The target was a DUF4280 domain-containing protein from Aneurinibacillus.

Target sequence: MSVKVFDSNGGGQSYVVTGAVLSCSQGSAKSKLQTPFSHGVYSRGKAQMNIMDYKPNVNIMPFGVCSSMANPAVAAATAANNGRLTKMPCTPIVTMPWLNGKQNVLIAKHPALMNKCTNYCIYKGTISIEDDGQE

Starting minibinder sequence: QEEDEILPSEYSQDDTEPVLLGPGMYGPTDKEAKKLVKKMPKKMKKRLKKMKKNAMTVRFKGKKYLFVKYKDGFEIYRIR

The predicted pose of the binder on its target:
Amino acid sequence: MSVKVFDSNGGGQSYVVTGAVLSCSQGSAKSKLQTPFSHGVYSRGKAQMNIMDYKPNVNIMPFGVCSSMANPAVAAATAANNGRLTKMPCTPIVTMPWLNGKQNVLIAKHPALMNKCTNYCIYKGTISIEDDGQE
Amino acid sequence: QEEDEILPSEYSQDDTEPVLLGPGMYGPTDKEAKKLVKKMPKKMKKRLKKMKKNAMTVRFKGKKYLFVKYKDGFEIYRIR
Repeated sequence: MSVKVFDSNGGGQSYVVTGAVLSCSQGSAKSKLQTPFSHGVYSRGKAQMNIMDYKPNVNIMPFGVCSSMANPAVAAATAANNGRLTKMPCTPIVTMPWLNGKQNVLIAKHPALMNKCTNYCIYKGTISIEDDGQE
Repeated sequence: QEEDEILPSEYSQDDTEPVLLGPGMYGPTDKEAKKLVKKMPKKMKKRLKKMKKNAMTVRFKGKKYLFVKYKDGFEIYRIR
């Protein structure tokens, strides 16, 4: 019986690295996941991320403009426009670590970030990882 | 100087604890990981499958690797 080797990026799940592409269900554009500092673990030369890499404007970059009525700026602009939805700049507010990290593999003492991880903005945006950043 | 061997990994103390990855760990590419396993002797592969630890340190041809159990196989990191 041979030893099976799982590709870190195979089988429908993969580790997420710096430069990953993010989306928000309320955002007009995709954005990037990034970090100012590597945790010292690498996949294909890029720094692997963990679930604590969720800080707005540090790790999670803005998603263009926001269309959520839960966003006060959007609600106010829409009201001023006779109730016609008026989008306003994305100001992501993310207050919790990513969900669905790999609990049995820790990077810098926190679960590894996986392509299946999700997060949420308080303005009711669901944040997903569209591309794990590994090419 | 160092012999080829498989040891329980210092990056995991037992089967129930998480594997700790830290500085100096690099995931090999698909090609590198597959080449490594193809070059490993059958005896080493047999020992690897029989060990009941969730992570093993493997020394092979002067290089050090971390084999992390995942499903019915392994994910492999190079330890620098």

All structures and binding effects here were computed, and only experiments could confirm them.

## Round 1

The binder's Leu21→Ser, Tyr70→Thr mutant was predicted to bind far less avidly than the starting design, which remained the parent sequence. Leu21, in strand 2, had rested against target Val41, Val105 and Ile107, and Tyr70, in strand 5, against target Gln13 and Lys102. The mutant had no reliable pose, perhaps because small polar side chains could not cover these surfaces.

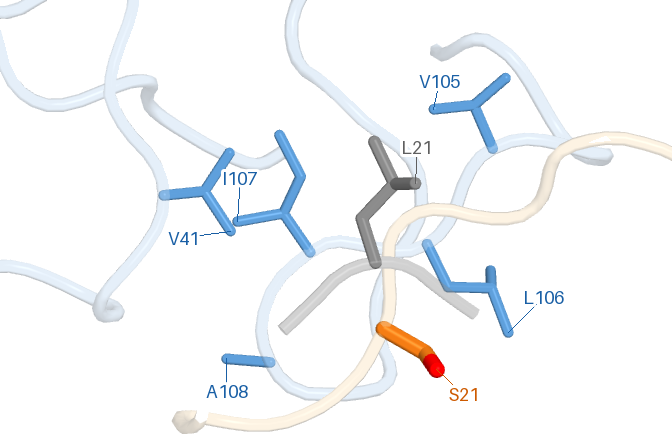
Leu21→Ser beside target Val41, Val105 and Ile107, with the old side chain gray, the new one orange and target residues blue. Only one of the repeated predictions is pictured each time, with dashes for its possible hydrogen bonds; the description keeps to bonds found in a majority of the models.

## Round 2

Incorporating Pro18→Leu and Ala33→Trp sharply reduced predicted affinity, leaving the binding mode uncertain. Loop residue Pro18 had lain against target Asn104 and Leu106, while Ala33 in helix 1 grazed target Val5. Lost loop rigidity or crowding by tryptophan could have been responsible.

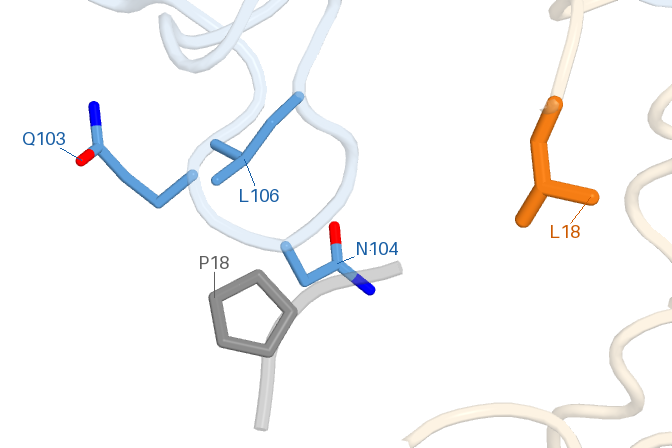
Pro18→Leu, overlaid on the parent pose, near target Gln103, Asn104 and Leu106.

## Round 3

Introducing Val19→Thr, Tyr26→Glu and Val37→Met gave a decline in modelled binding. Val19 had made backbone hydrogen bonds with target Asn104 and Leu106, Tyr26 had met target Tyr42, and Val37 had met target Val5. No dependable pose emerged, though swapping a packed ring for a charge was one plausible cost.

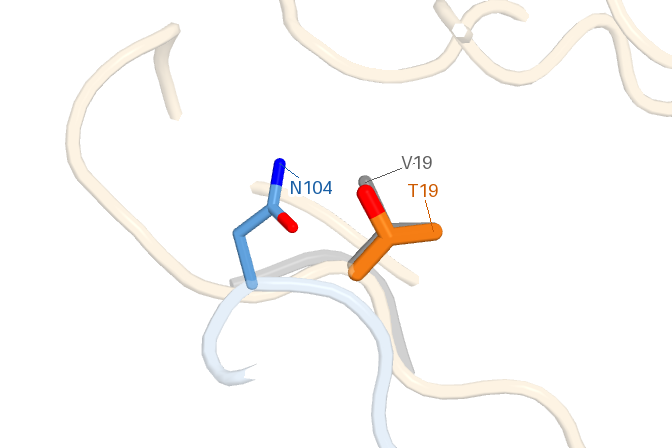
Val19→Thr beside target Asn104.

## Round 4

The Leu21→Trp, Gly73→Trp, Glu75→Leu mutant was expected to bind much more weakly than the parent sequence and could not be placed with confidence. In strand 6, Gly73 had skimmed target Phe6, and Glu75 had hydrogen-bonded to target Tyr15. Leucine could not supply that bond, and tryptophan may have overfilled Leu21's hydrophobic site.

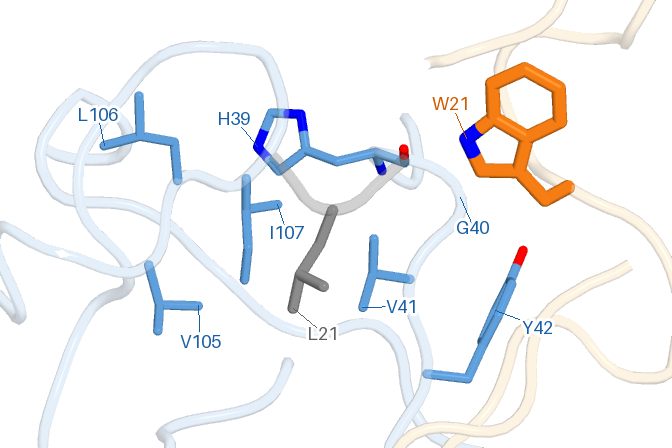
Leu21→Trp, overlaid on the parent pose, near target Val41, Val105 and Ile107.

## Round 5

Incorporating Val19→Tyr, Val37→Leu and Tyr70→Trp greatly lowered computed affinity. All three added bulk at existing contacts: the backbone pairing with target Asn104 and Leu106, the helix contact with target Val5, and the packing against target Gln13 and Lys102. Crowding was possible, but there was no trustworthy pose to show it.

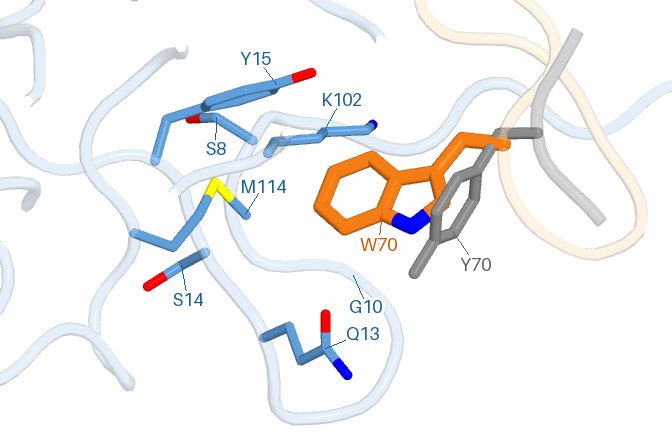
Tyr70→Trp among target Gln13, Tyr15 and Lys102.

## Round 6

Introducing Phe74→Ile and Glu75→Leu produced no real shift in predicted binding, so neither was kept. Where Phe74 had only brushed the target, Ile74 met target Val3 and made backbone hydrogen bonds with target Lys4 and Phe6. Leu75 still touched target Tyr15 but lost the hydrogen bond. That loss may have offset the gains, which included new contacts from binder Met25 and Lys71.

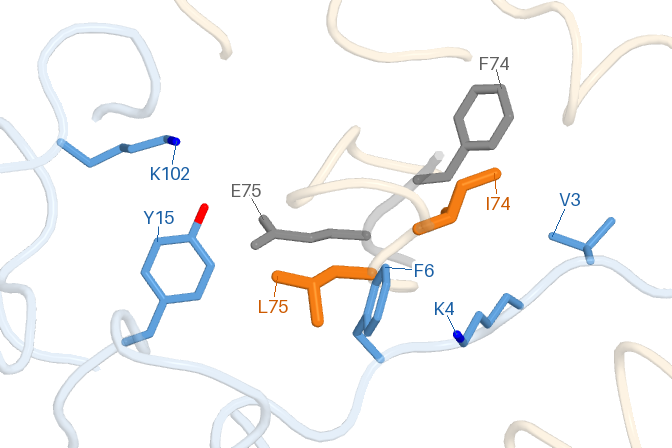
Phe74→Ile and Glu75→Leu with target Val3, Lys4, Phe6 and Tyr15.

## Round 7

The Tyr26→Phe, Leu48→Thr, Glu75→Pro mutant was predicted to bind far less avidly than the parent sequence, with no settled pose. Tyr26 had contacted target Tyr42, while Leu48 in helix 2 had no consistent partner. Proline could not replace Glu75's hydrogen bond to target Tyr15 and, lacking a backbone NH, may have distorted strand 6.

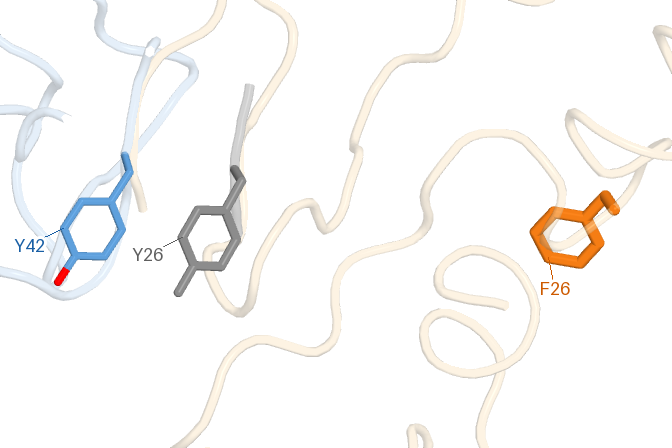
Tyr26→Phe, overlaid on the parent pose, beside target Tyr42.

## Round 8

Incorporating Leu21→Ile, Tyr70→Ala and Phe74→Asp cut expected affinity steeply and left the pose unresolved. Alanine removed the ring that had met target Gln13 and Lys102, and aspartate put a charge near hydrophobic target Val3 and Val5. Either could have hurt, so isoleucine's own effect remained unknown.

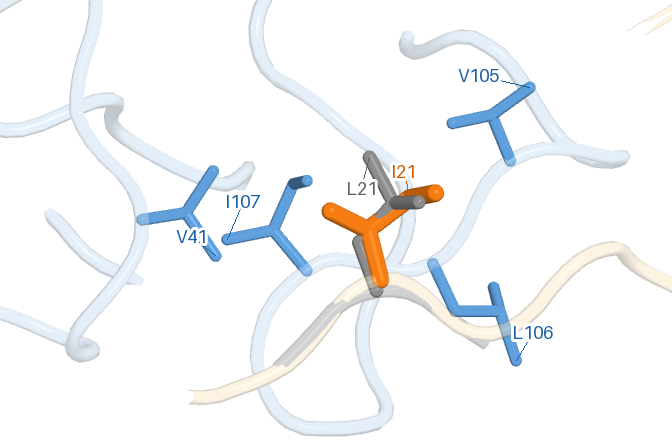
Leu21→Ile near target Val41, Val105 and Ile107.

## Round 9

Introducing Leu21→Gly and Tyr70→Thr brought a large decline in computed binding, with no reliable complex. Glycine offered no side chain to target Val41, Val105 and Ile107 and may have loosened strand 2. As in round 1, this could not be separated from losing the Tyr70 ring.

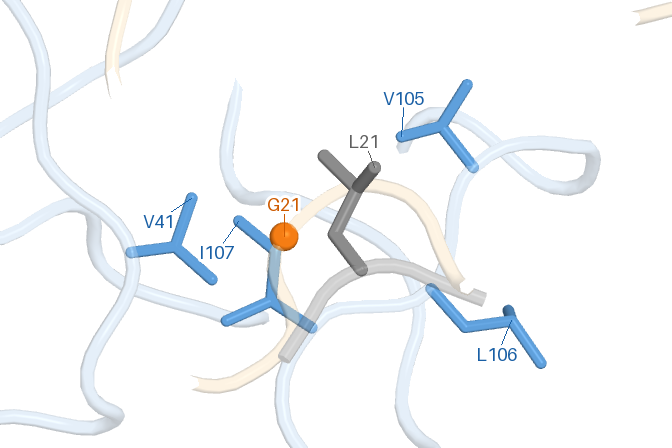
Leu21→Gly, overlaid on the parent pose, near target Val41, Val105 and Ile107.

## Round 10

The Gly27→Leu, Tyr77→Trp mutant was predicted to bind more avidly and became the parent sequence. In strand 3, Leu27 kept glycine's backbone hydrogen bond to target Tyr42 and added packing against target Tyr15 and Ser43. In strand 6, Trp77 retained the contact with target Val41, traded a hydrogen bond to target Gln48 for packing, and also reached target Tyr15. Together, the larger side chains probably buried that tyrosine more fully. Binder Val37 also gained a contact with target Val3.

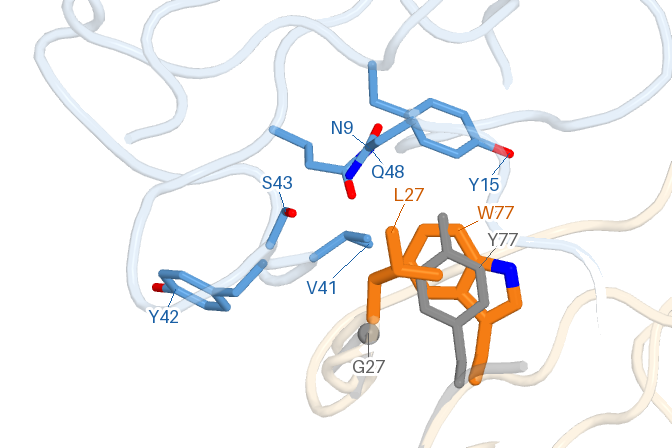
Gly27→Leu and Tyr77→Trp with target Tyr15, Val41, Ser43 and Gln48.

## Round 11

Incorporating Lys46→Val and Phe74→Ile boosted modelled affinity, and both were carried forward. In helix 2, Lys46 had lacked a steady partner, and Val46 only grazed target Met1. Ile74 reproduced what Phe74 was by then doing, touching target Val3 and pairing with the backbone of target Lys4 and Phe6. These contacts did not explain the gain.

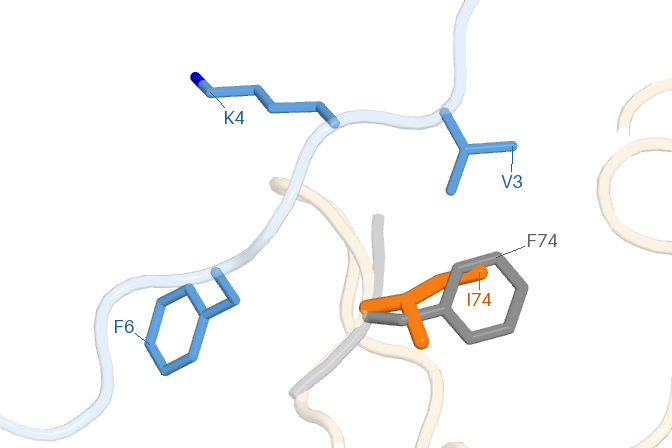
Phe74→Ile beside target Val3, Lys4 and Phe6.

## Round 12

Introducing Glu75→Leu and Trp77→Met gave a steep drop in predicted binding and no credible pose. Glu75 had hydrogen-bonded to target Ser8 and Tyr15 and formed a salt bridge with target Lys102, while Trp77 had covered target Tyr15, Val41 and Gln48. Leu75 had been tolerated in round 6, which suggested that losing the broad indole mattered, although the background differed.

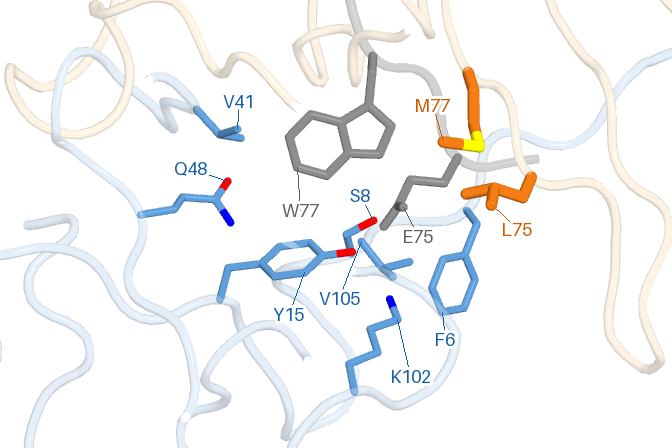
Glu75→Leu and Trp77→Met, overlaid on the parent pose, near target Ser8, Tyr15, Val41 and Lys102.

## Round 13

The Leu21→Phe, Leu27→Phe, Val37→Leu mutant was expected to bind far more weakly than the parent sequence, and its placement was uncertain. Leu21 had occupied the patch around target Val105, Leu27 had met target Tyr15 and Ser43, and Val37 had met target Val3 and Val5. Every replacement was hydrophobic but larger, suggesting a problem of fit.

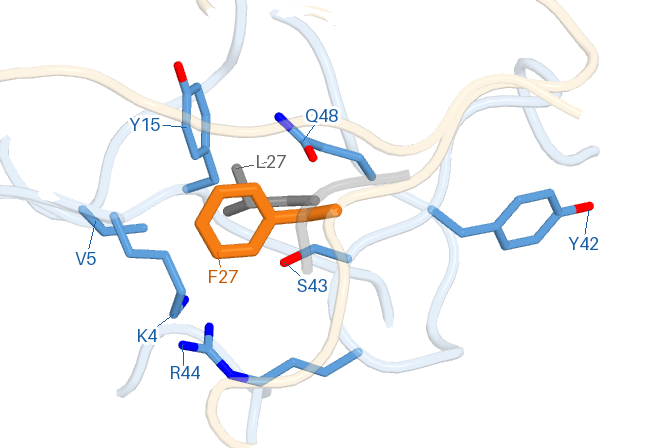
Leu27→Phe near target Tyr15, Tyr42 and Ser43.

## Round 14

Incorporating Pro28→Met, Asp30→Pro and Ile74→Phe raised computed affinity, giving a new parent sequence. Asp30 in helix 1 had sat close to target Asp7, and proline kept that contact without the negative charge, probably relieving repulsion. Position 28 had no steady target contact before or after, and the restored Phe74 matched isoleucine's contacts. Binder Leu21 and Met25 gained backbone hydrogen bonds to target Ala108 and Gly40, respectively, while Val37 lost touch with target Val5. No mutation's share was isolated.

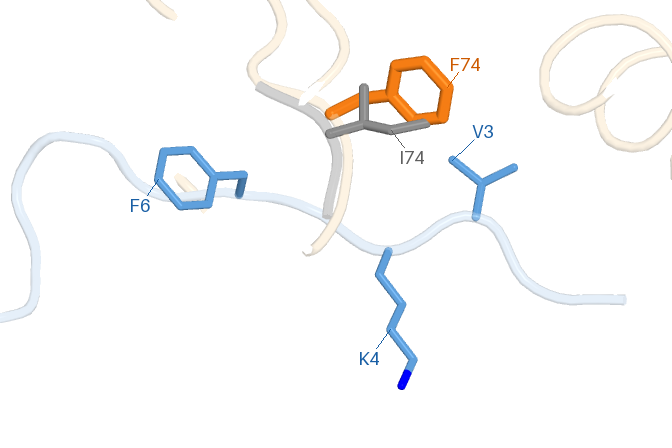
Ile74→Phe beside target Val3, Lys4 and Phe6.

## Round 15

Introducing Leu21→Gly, Phe74→Tyr and Glu75→Met caused a large decline in modelled binding, without a dependable pose. Tyrosine added a hydroxyl to the ring that had met target Val3. Likelier costs were the removal of Leu21's hydrophobic side chain and of the carboxylate that had bonded to target Ser8 and Tyr15.

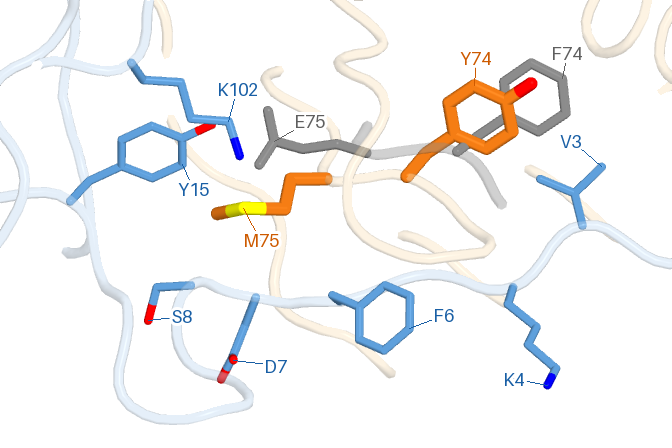
Phe74→Tyr and Glu75→Met with target Val3, Phe6, Ser8 and Tyr15.

## Round 16

The Leu21→Tyr, Gly73→Leu mutant was predicted to bind less avidly than the parent sequence. Tyr21 kept leucine's contacts and added packing against target Leu106, while Leu73 pressed against target Lys4 and Phe6, which glycine had scarcely reached. However, binder Lys49, Tyr70 and Trp77 lost interactions with target Val3, Lys102 and Gln48, respectively. The extra bulk may have shifted the binder.

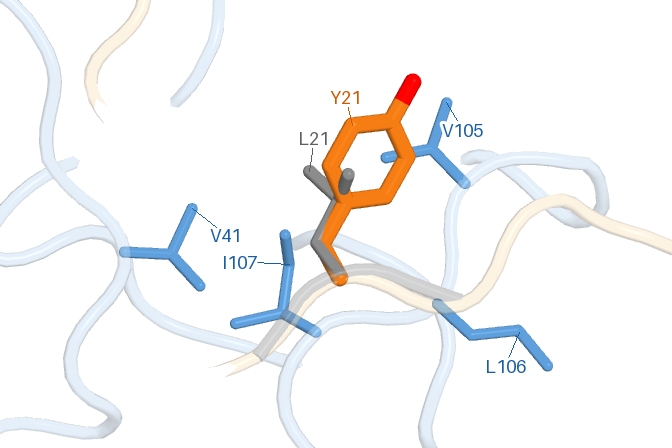
Leu21→Tyr with target Val41, Val105, Leu106 and Ile107.

## Round 17

Incorporating Leu20→Ala and Asp72→Glu left expected affinity about the same, and the parent sequence was retained. Ala20 gave up most of leucine's contact with target Leu106, while the longer Glu72 settled against target Phe6, which aspartate had only skimmed. Binder Leu21 and Leu48 also lost contact with target Ile107 and Val3, respectively. The losses were apparently minor or offset.

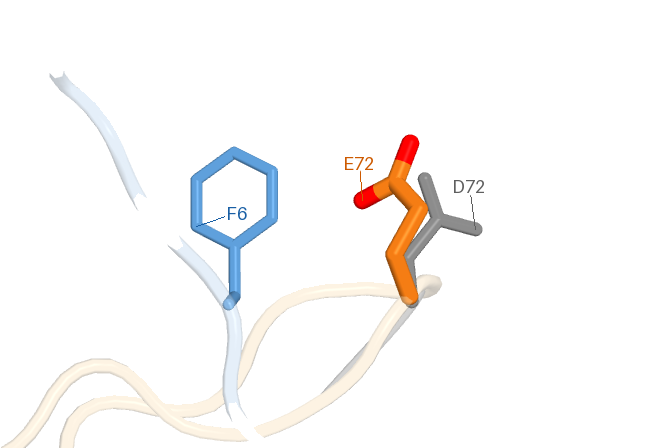
Asp72→Glu beside target Phe6.

## Round 18

Introducing Pro30→Leu and Tyr70→Phe weakened predicted binding. Leu30 reached target Val5 as well as Asp7, and Phe70 added a contact with target Val105 but lost the hydrogen bond to target Lys102. Binder Leu21 also lost its backbone bond to target Ala108, and Lys34 its contact with target Val5. The new packing seemingly did not repay these losses.

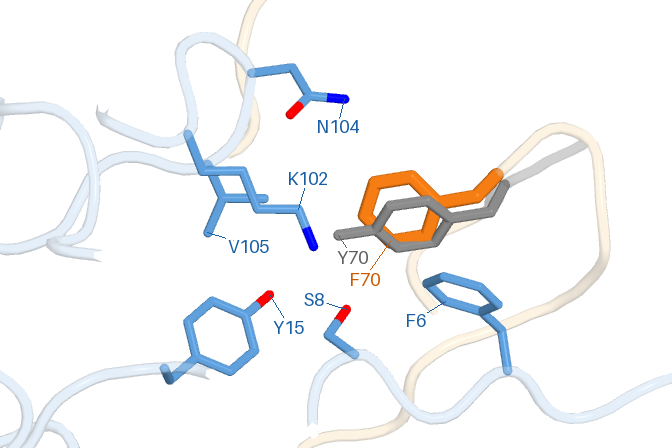
Tyr70→Phe near target Phe6, Lys102 and Val105.

## Round 19

The Pro18→Phe, Gly73→Phe mutant was computed to bind less avidly than the parent sequence. Phe18 added target Gln103 to proline's contacts, and Phe73 lay against target Lys4, Val5 and Phe6, where glycine had made little contact. Binder Lys34 gained a salt bridge with target Asp7, but Leu48, Tyr70 and Glu75 lost interactions with target Val3, Phe6 and Ser8, respectively. Accommodating the rings may have disturbed the wider fit.

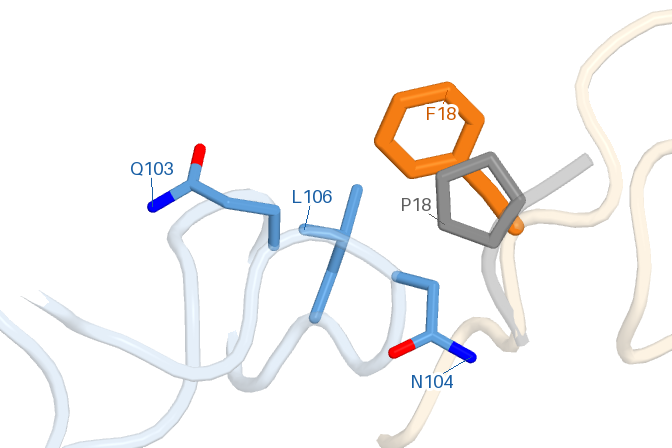
Pro18→Phe beside target Gln103, Asn104 and Leu106.

## Final design

The best design came from round 14 and was predicted to bind far better than the start. It carried Gly27→Leu, Pro28→Met, Asp30→Pro, Lys46→Val and Tyr77→Trp.

Final sequence: QEEDEILPSEYSQDDTEPVLLGPGMYLMTPKEAKKLVKKMPKKMKVRLKKMKKNAMTVRFKGKKYLFVKYKDGFEIWRIR

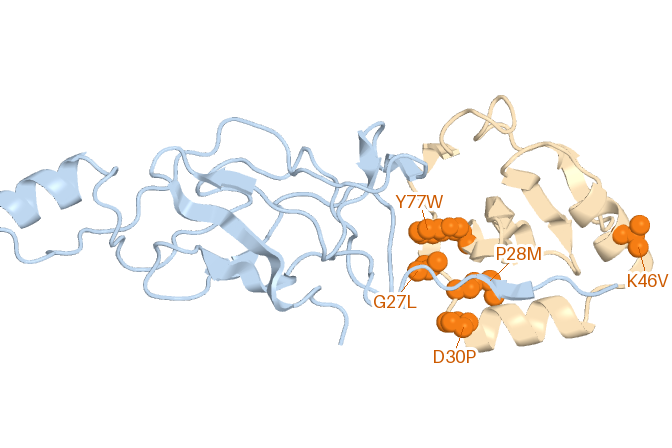
The final complex, with the target pale blue, the binder pale orange and side chains that differ from the start as orange spheres.

The predictions favored backbone pairing along three stretches: binder Val19 and Leu21 with target Asn104, Leu106 and Ala108; binder Gly24, Met25 and Leu27 with target Gly40 and Tyr42; and binder position 74 with target Lys4 and Phe6.

On that frame, they favored leucine at binder position 21 against target Val41, Val105 and Ile107, and hydrophobic Leu27 and Trp77 around target Tyr15. The preferred design also kept hydrogen-bonding side chains at Tyr70 and Glu75 and placed uncharged Pro30 beside target Asp7. Position 74 accepted phenylalanine or isoleucine.

Because mutations always came in combinations, single-position preferences remained inferences. The predictions disfavored variants that replaced Pro18, Leu21 or Tyr70, enlarged Val37 or Gly73, or gained local packing at the expense of hydrogen bonds.